Mutations in a minibinder against GldH

The target was the gliding motility lipoprotein GldH from Bacteroidota, possibly a single domain of it.

Target sequence: MTKVSNAETKRKNTENRTGKMKTTTRTKARNKPKGFVFALFILLALCSCDQSKIFEQNVSFPDNIWLTKNKLAFEVVIEDTSSVHNVIFNIRNTDLYKYNNLWLFINTTFPDGTVFNDTIDYALANETGAWLGDGLGGFYGLKVPYRLKVKFPASGTYRFVIQQAMRENKLIGISDFGLRIEKTSI

Starting binder sequence: MKRYEYYKKLYKKYKDELSEEDKKEFKKIMIKYGFLIPVEDDGSSPYAIEFNREMKEWFKKRGIKP

Here is the predicted structure of the unmutated complex.
């Protein structure tokens, strides 16, 4: 009569340490080093395919406040007068922006000194107040067209000066504004 | 952009009768509207309409039928 009944041992190794971190630390990396490295090269090549960009510059506003007097100047040197381009604004707003739209004054000085002034209203939110921009953490980036499918008829320096044209000297909730110029195939 | 190419052709036809100041003015107008008007514009956009009006007046003022 023996004795099965009392081998105990309880080995309860419970990992009840304090608050286990939910960090997924184990990537079971079954070896695909060659396939993974090749896929990474393909991904890197795809990420560097922004070859249509000829200019992009973004300005960040301190405290996400765009002052009326803070006019943004972008100087673009153009050598290519034959290709078709898009001229695009990058606008990033925060959840504190209280309007659905943004008025801009746009001054363009051509290489020959000719000046053109534009006034344009851009939607930043849809009719329900949802932001049109993409992003997380209360920041919403939006690309809006200024000129689509245009040529630069003269080579030289084009100067774009952008001013917020809202009826507020301190425009709260615009974090960034930028100019992008890219070639288009059509 | 039919009107853009039309006025380029008209300018070339009468260029030797234009002053150097007129030639500079023509080039300024063409550079500005060459940027403002999309390459595939059909003539109905606001800048295409403005361009056509300005060019008609510019040529008429210089004795050239637009």
């Amino acid at each position: 009569m023996t004795k099965v009944s009392n081998a105990e041992t309880k080995r309860k190794n419970t990992e009840n340490r304090t608050g286990k971190m939910k960090t997924t630390t184990r990537t079971k990396a079954r070896n695909k080093p060659k396939g993974f490295v090749f896929a990474l090269f393909i991904l890197l090549a795809l990420c560097s395919c922004d070859q249509s960009k000829i200019f992009e510059q973004n300005v960040s506003f301190p405290d996400n406040i765009w002052l009326t007097k803070n006019k943004l100047a972008f100087e673009v040197v153009i050598e290519d007068t034959s290709s078709v381009h898009n001229v695009i604004f990058n606008i990033r707003n925060t959840d504190l922006y209280k309007y659905n739209n943004l008025w801009l004054f746009i001054n363009t000085t051509f290489p020959d000194g000719t000046v053109f002034n534009d006034t344009i209203d851009y939607a930043l939110a849809n009719e329900t107040g949802a932001w049109l921009g993409d992003g997380l953490g209360g920041f919403y980036g939006l690309k809006v067209p200024y000129r689509l499918k245009v040529k630069f008829p003269a080579s030289g320096t084009y100067r774009f000066v952008i001013q917020q044209a809202m009826r507020e000297n301190k425009l709260i909730g615009i974090s960034d504004f930028g100019l992008r110029i890219e070639k288009t195939s059509i | 952009m039919k009107r853009y190419e039309y006025y380029k052709k008209l300018y070339k036809k009468y260029k030797d009768e234009l002053s150097e100041e007129d030639k500079k003015e023509f080039k300024k107008i063409m550079i500005k509207y060459g940027f403002l008007i999309p390459v595939e514009d059909d003539g109905s956009s606001p800048y295409a309409i403005e361009f056509n009006r300005e060019m008609k007046e510019w040529f008429k003022k210089r004795g050239i039928k637009p």

All structures and binding outcomes here are computational predictions, and none was measured.

The starting design served as the first template, meaning the best design so far, on which each step was built and against which it was judged. Step 1 was I31E+V39P+Y47F. In the binder, Ile31 of helix 2 lay against target Phe110, Asp112 and Ala154. Val39, in the following loop, touched target Val84 and Lys151 and shared a backbone hydrogen bond with Lys149. Tyr47 of helix 3 rested on target Phe116 and Arg147 and hydrogen-bonded to Asp118 and Arg147. The variant was predicted to bind much worse and could not be placed reliably. Any of the three could have hurt: glutamate brought charge to a largely nonpolar patch, proline lacks a backbone NH, and phenylalanine lacks tyrosine's hydroxyl.

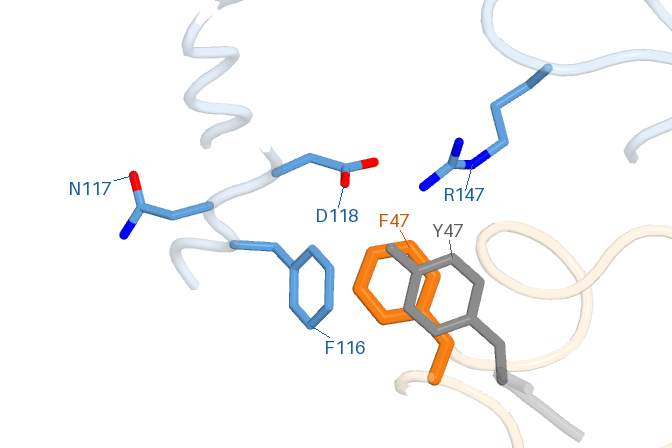
Y47F near target Phe116, Asp118 and Arg147, with the old side chain gray, the new one orange and target residues blue. The close-ups each come from a single predicted structure, whose polar contacts are dashed; some don't hold up in repeat predictions, and the text doesn't count them.

Step 2 combined F35L+V39T. Binder Phe35, in helix 2, sat among target Val87, Phe110, Arg147, Val150, Phe152, Pro153 and Phe160, while Val39 met Val84 and Lys151. The modelled interaction got far weaker. Leu35 reached target Tyr158 but lost Val87, Arg147 and Phe160, and Thr39 kept only the backbone bond to Lys149. A less completely filled pocket and a more polar loop residue probably both cost nonpolar contact.

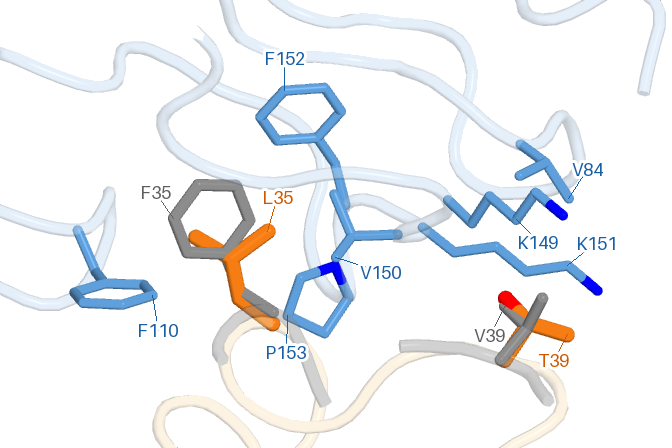
F35L and V39T among target Val84, Phe110, Lys149, Val150, Phe152 and Pro153.

Step 3, F35W+L36E, changed the binder's pocket residue and its neighbor Leu36, which leaned on target Phe116. This was a much poorer predicted binder, with no dependable binding geometry. Tryptophan may have been too large, or glutamate ill suited to an aromatic surface.

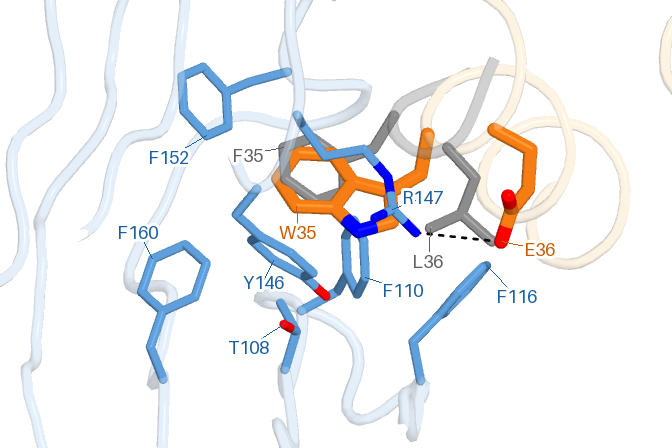
F35W and L36E near target Phe110, Phe116, Arg147, Phe152 and Phe160.

In step 4, K28N+M30L+G34D altered three peripheral positions of helix 2. Lys28 grazed target Asp112 and Thr114, Met30 had no lasting contact, and Gly34 brushed target Lys151 and Pro153. Together they were predicted to diminish binding sharply, leaving the binder's position uncertain. Such light contacts explained little, though there may have been no room for a side chain at position 34.

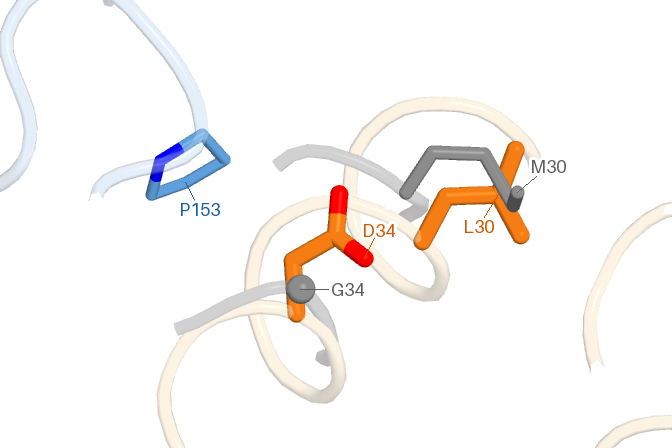
G34D and M30L, with target Pro153.

Step 5 tested M30F alone, at a binder position that did not engage the target. Predicted binding stayed about the same, and the template was retained. Phe30 found no regular partner either, which probably explained the indifference.

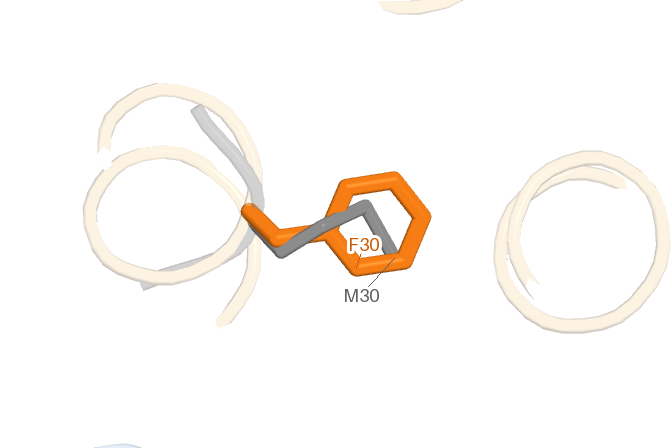
M30F, with no target residue close enough to draw.

Step 6 was F35P+L36T+P38M. Besides Phe35 in its pocket and Leu36 on target Phe116, it replaced the binder's loop residue Pro38, which skimmed target Leu148, Lys149 and Val150. The modelled interaction became much weaker, and no trustworthy complex emerged. Proline likely both emptied the pocket and distorted helix 2, although the other mutations could have contributed.

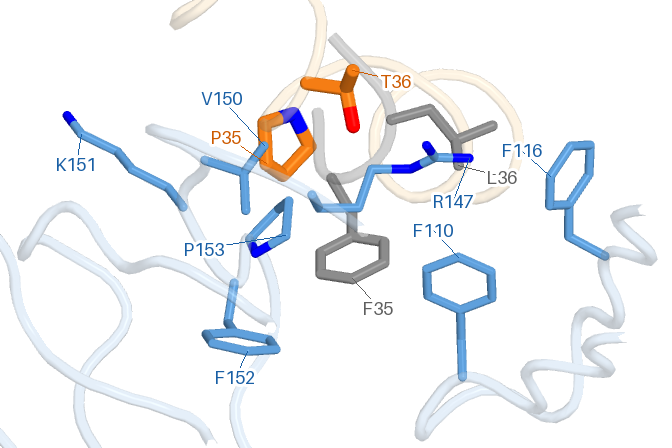
F35P and L36T superimposed on the template's pose, near target Phe110, Phe116, Arg147 and Phe152.

Step 7 made the single mutation P38N, where the proline had only light contact with target residues 148 to 150. It was predicted to boost binding, and the variant became the template. Asn38 settled against target Lys149, and binder Glu40 gained packing and a salt bridge with that lysine, although Tyr47 lost its hydrogen bond to target Arg147. Removing the rigid proline may have let the loop fit the target's strand more closely.

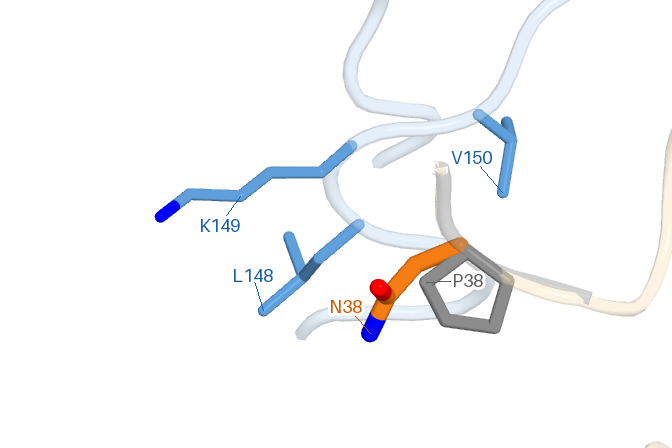
P38N beside target Leu148, Lys149 and Val150.

Step 8, F35W+L36F, enlarged both the binder's pocket residue and the leucine on target Phe116. The variant was predicted to bind far worse and had no convincing placement. Both replacements were hydrophobic, so crowding seemed a likely cause. Tryptophan at 35 had now accompanied two large predicted losses, but was not tested alone.

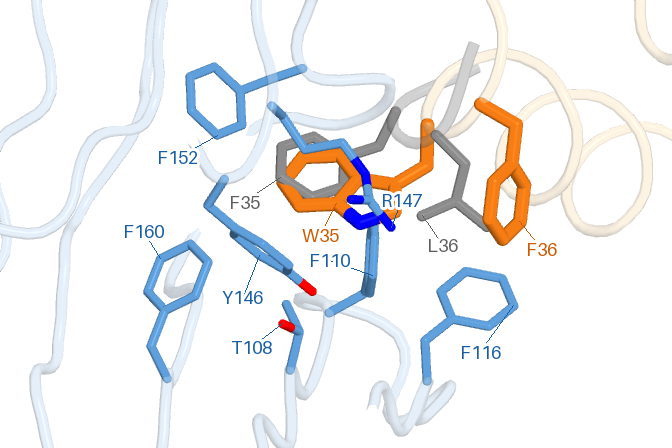
F35W and L36F near target Phe110, Phe116, Tyr146, Arg147 and Phe152.

Step 9 introduced I31L+K32I in helix 2. In the template, Ile31 touched target Phe110 and Ala154, and Lys32 touched target Phe116. The result was a better predicted binder and was carried forward. Leu31 lay on Phe110 and Pro153, while Ile32 spanned Phe110, Thr114 and Phe116. Binder Leu36 and Tyr47 also gained packing against target Arg147, and the tyrosine's hydrogen bond to it returned. A branched hydrocarbon plausibly covered this aromatic face better than lysine had, though the two mutations were not separated.

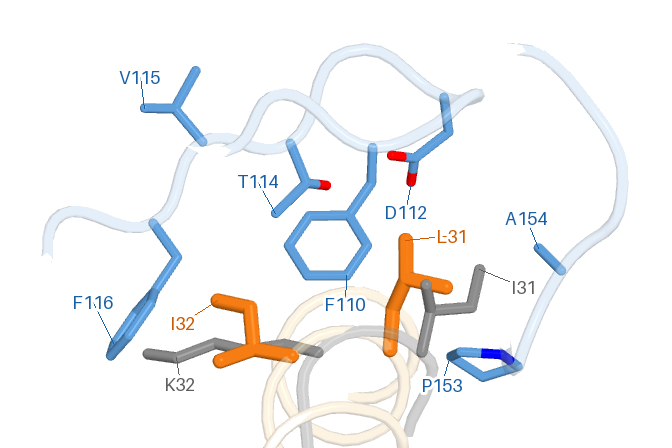
I31L and K32I against target Phe110, Thr114, Phe116, Pro153 and Ala154.

Step 10 was L31H+L36E, replacing the binder leucines that covered target Phe110 and Pro153, and Phe116 and Arg147, respectively. The modelled interaction got much weaker, and the complex could not be modelled with confidence. Polar groups were probably costly to bury here, even with an arginine near the glutamate.

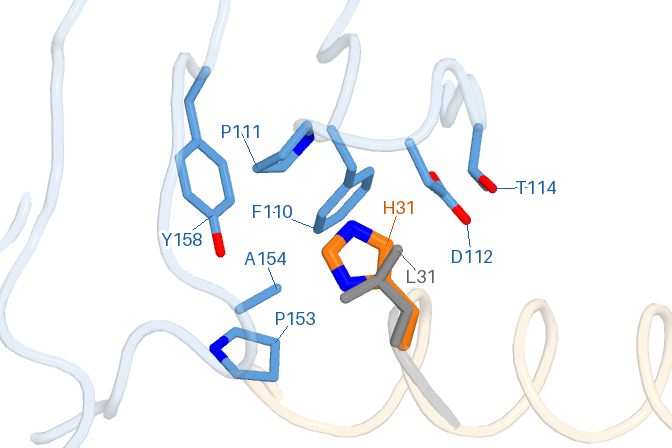
L31H superimposed on the template's pose, near target Phe110, Asp112, Pro153 and Ala154.

Step 11 brought I32S+G34Y+S45T. Binder Ile32 covered target Phe110, Thr114 and Phe116, Gly34 lay just within reach of Lys151 and Pro153, and Ser45, in the loop, had no persistent contact. The set was predicted to diminish binding greatly and gave no reliable pose. Serine presumably gave up the hydrophobic cover, and tyrosine may have been crowded at position 34, as suspected for aspartate.

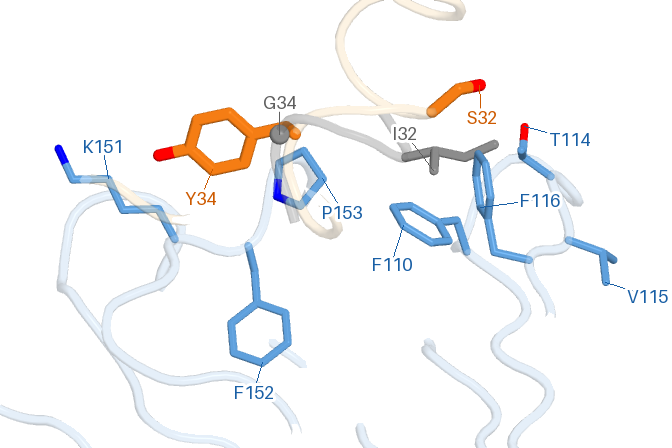
I32S and G34Y near target Phe110, Thr114, Phe116, Lys151 and Pro153.

Step 12 tried M30Y, where the binder's methionine still had no regular target partner. This variant was predicted to bind worse. Tyr30 made no lasting contact, and binder Tyr47 stopped packing against target Arg147. The contacts did not explain why tyrosine mattered here when phenylalanine, on an earlier template, had not.

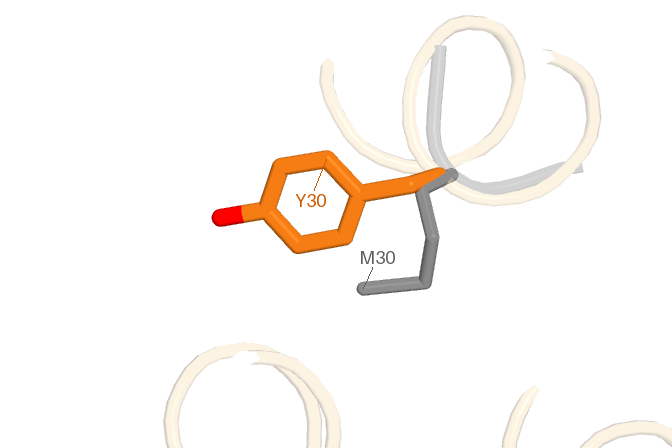
M30Y, with no target residue within drawing distance.

Step 13 combined E17Q+L18F+Y47E. Binder Glu17, in helix 1, and Leu18, in the next loop, had no steady contact with the target, whereas Tyr47 rested on Phe116 and Arg147 and hydrogen-bonded to Asp118 and Arg147. The modelled interaction got stronger, and all three mutations entered the template. Glu47 formed a salt bridge with target Arg147. In the binder's loop, Asn38 gained a hydrogen bond to the backbone of target Leu148, and Val39 reached Val150. The charge pair was the most direct explanation, but Gln17 and Phe18, though still without contacts, could have acted indirectly.

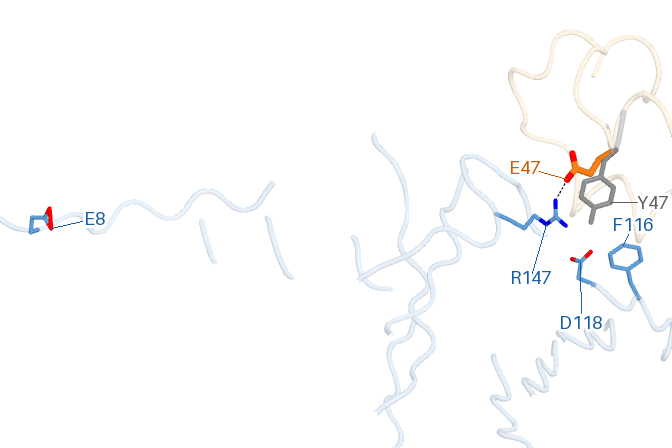
Y47E near target Phe116, Asp118 and Arg147.

Step 14 was K28N+E47A. Binder Lys28 now rested on target Thr114, and Glu47 paired with target Arg147. The variant was a poorer predicted binder. Asn28 kept the Thr114 contact and added a hydrogen bond to it, but Ala47 had no stable partner, and the loop's new contacts with target Leu148 and Val150 disappeared. This supported a role for the salt bridge without isolating it.

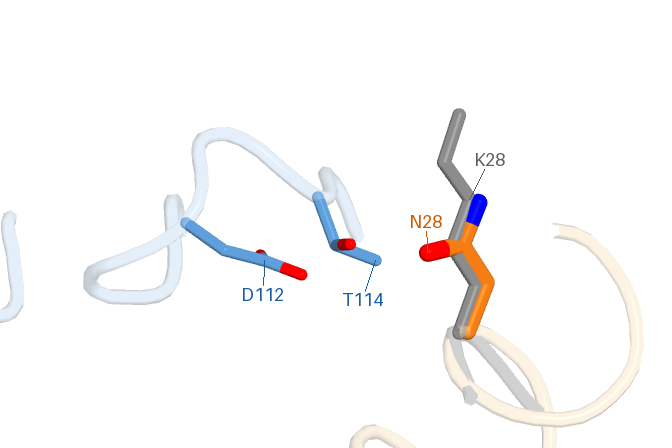
K28N beside target Asp112 and Thr114.

Step 15 made F35Y+I37L+E40F. Binder Phe35 filled its pocket, Ile37 in the loop grazed target Lys149 and Val150, and Glu40 held its salt bridge to Lys149. The variant was predicted to bind worse. Tyr35 stayed in the pocket but lost target Val87 and Phe160, and Leu37 made no steady contact. Phe40 touched target Lys149 and Ile186 but could not pair charges. Binder Asn38 lost its bond to Leu148, and Val39 its packing on Lys149 and Val150. A hydroxyl in a nonpolar pocket and the missing salt bridge were both plausible causes.

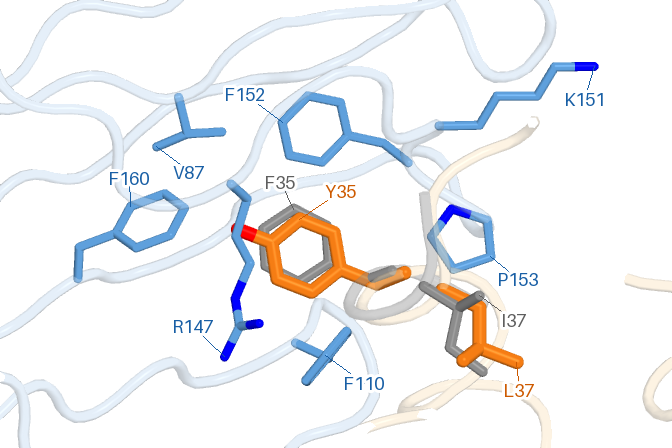
F35Y and I37L, with target Val87, Phe110, Arg147, Phe152 and Phe160.

The best design overall came from step 13 and carried E17Q+L18F+I31L+K32I+P38N+Y47E. It was predicted to bind far better than the starting design, with a confidently modelled interface.

Final binder sequence: MKRYEYYKKLYKKYKDQFSEEDKKEFKKIMLIYGFLINVEDDGSSPEAIEFNREMKEWFKKRGIKP

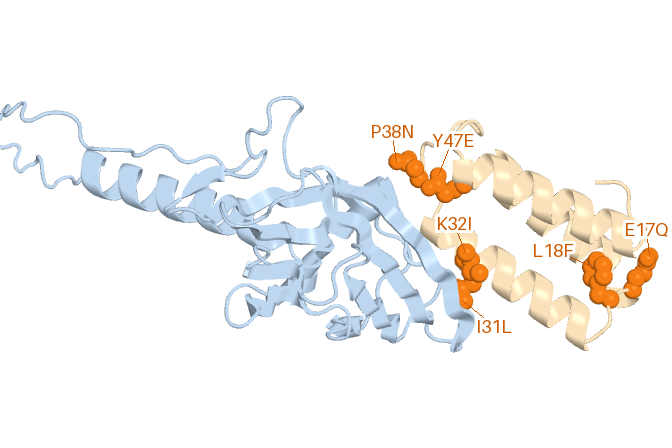
The final complex, with the target pale blue, the binder pale orange and side chains that differ from the start as orange spheres.

The predictions favored a hydrophobic center on helix 2 of the binder. Phe35 filled the pocket formed by target Val87, Phe110, Val150, Phe152 and Phe160, while the aliphatic Leu31, Ile32 and Leu36 covered target Phe110, Phe116 and Pro153. In the loop, they favored asparagine over proline at 38 and kept Val39, with its backbone bond to target Lys149. Acidic side chains at binder positions 40 and 47 matched target Lys149 and Arg147.

The changes to avoid were replacing Phe35, putting polar residues at binder positions 31, 32, 36 or 39, adding a side chain at Gly34, and removing either salt bridge. Those cautions all came from combined mutations and were less certain individually. At binder position 30, aromatic residues offered no predicted gain.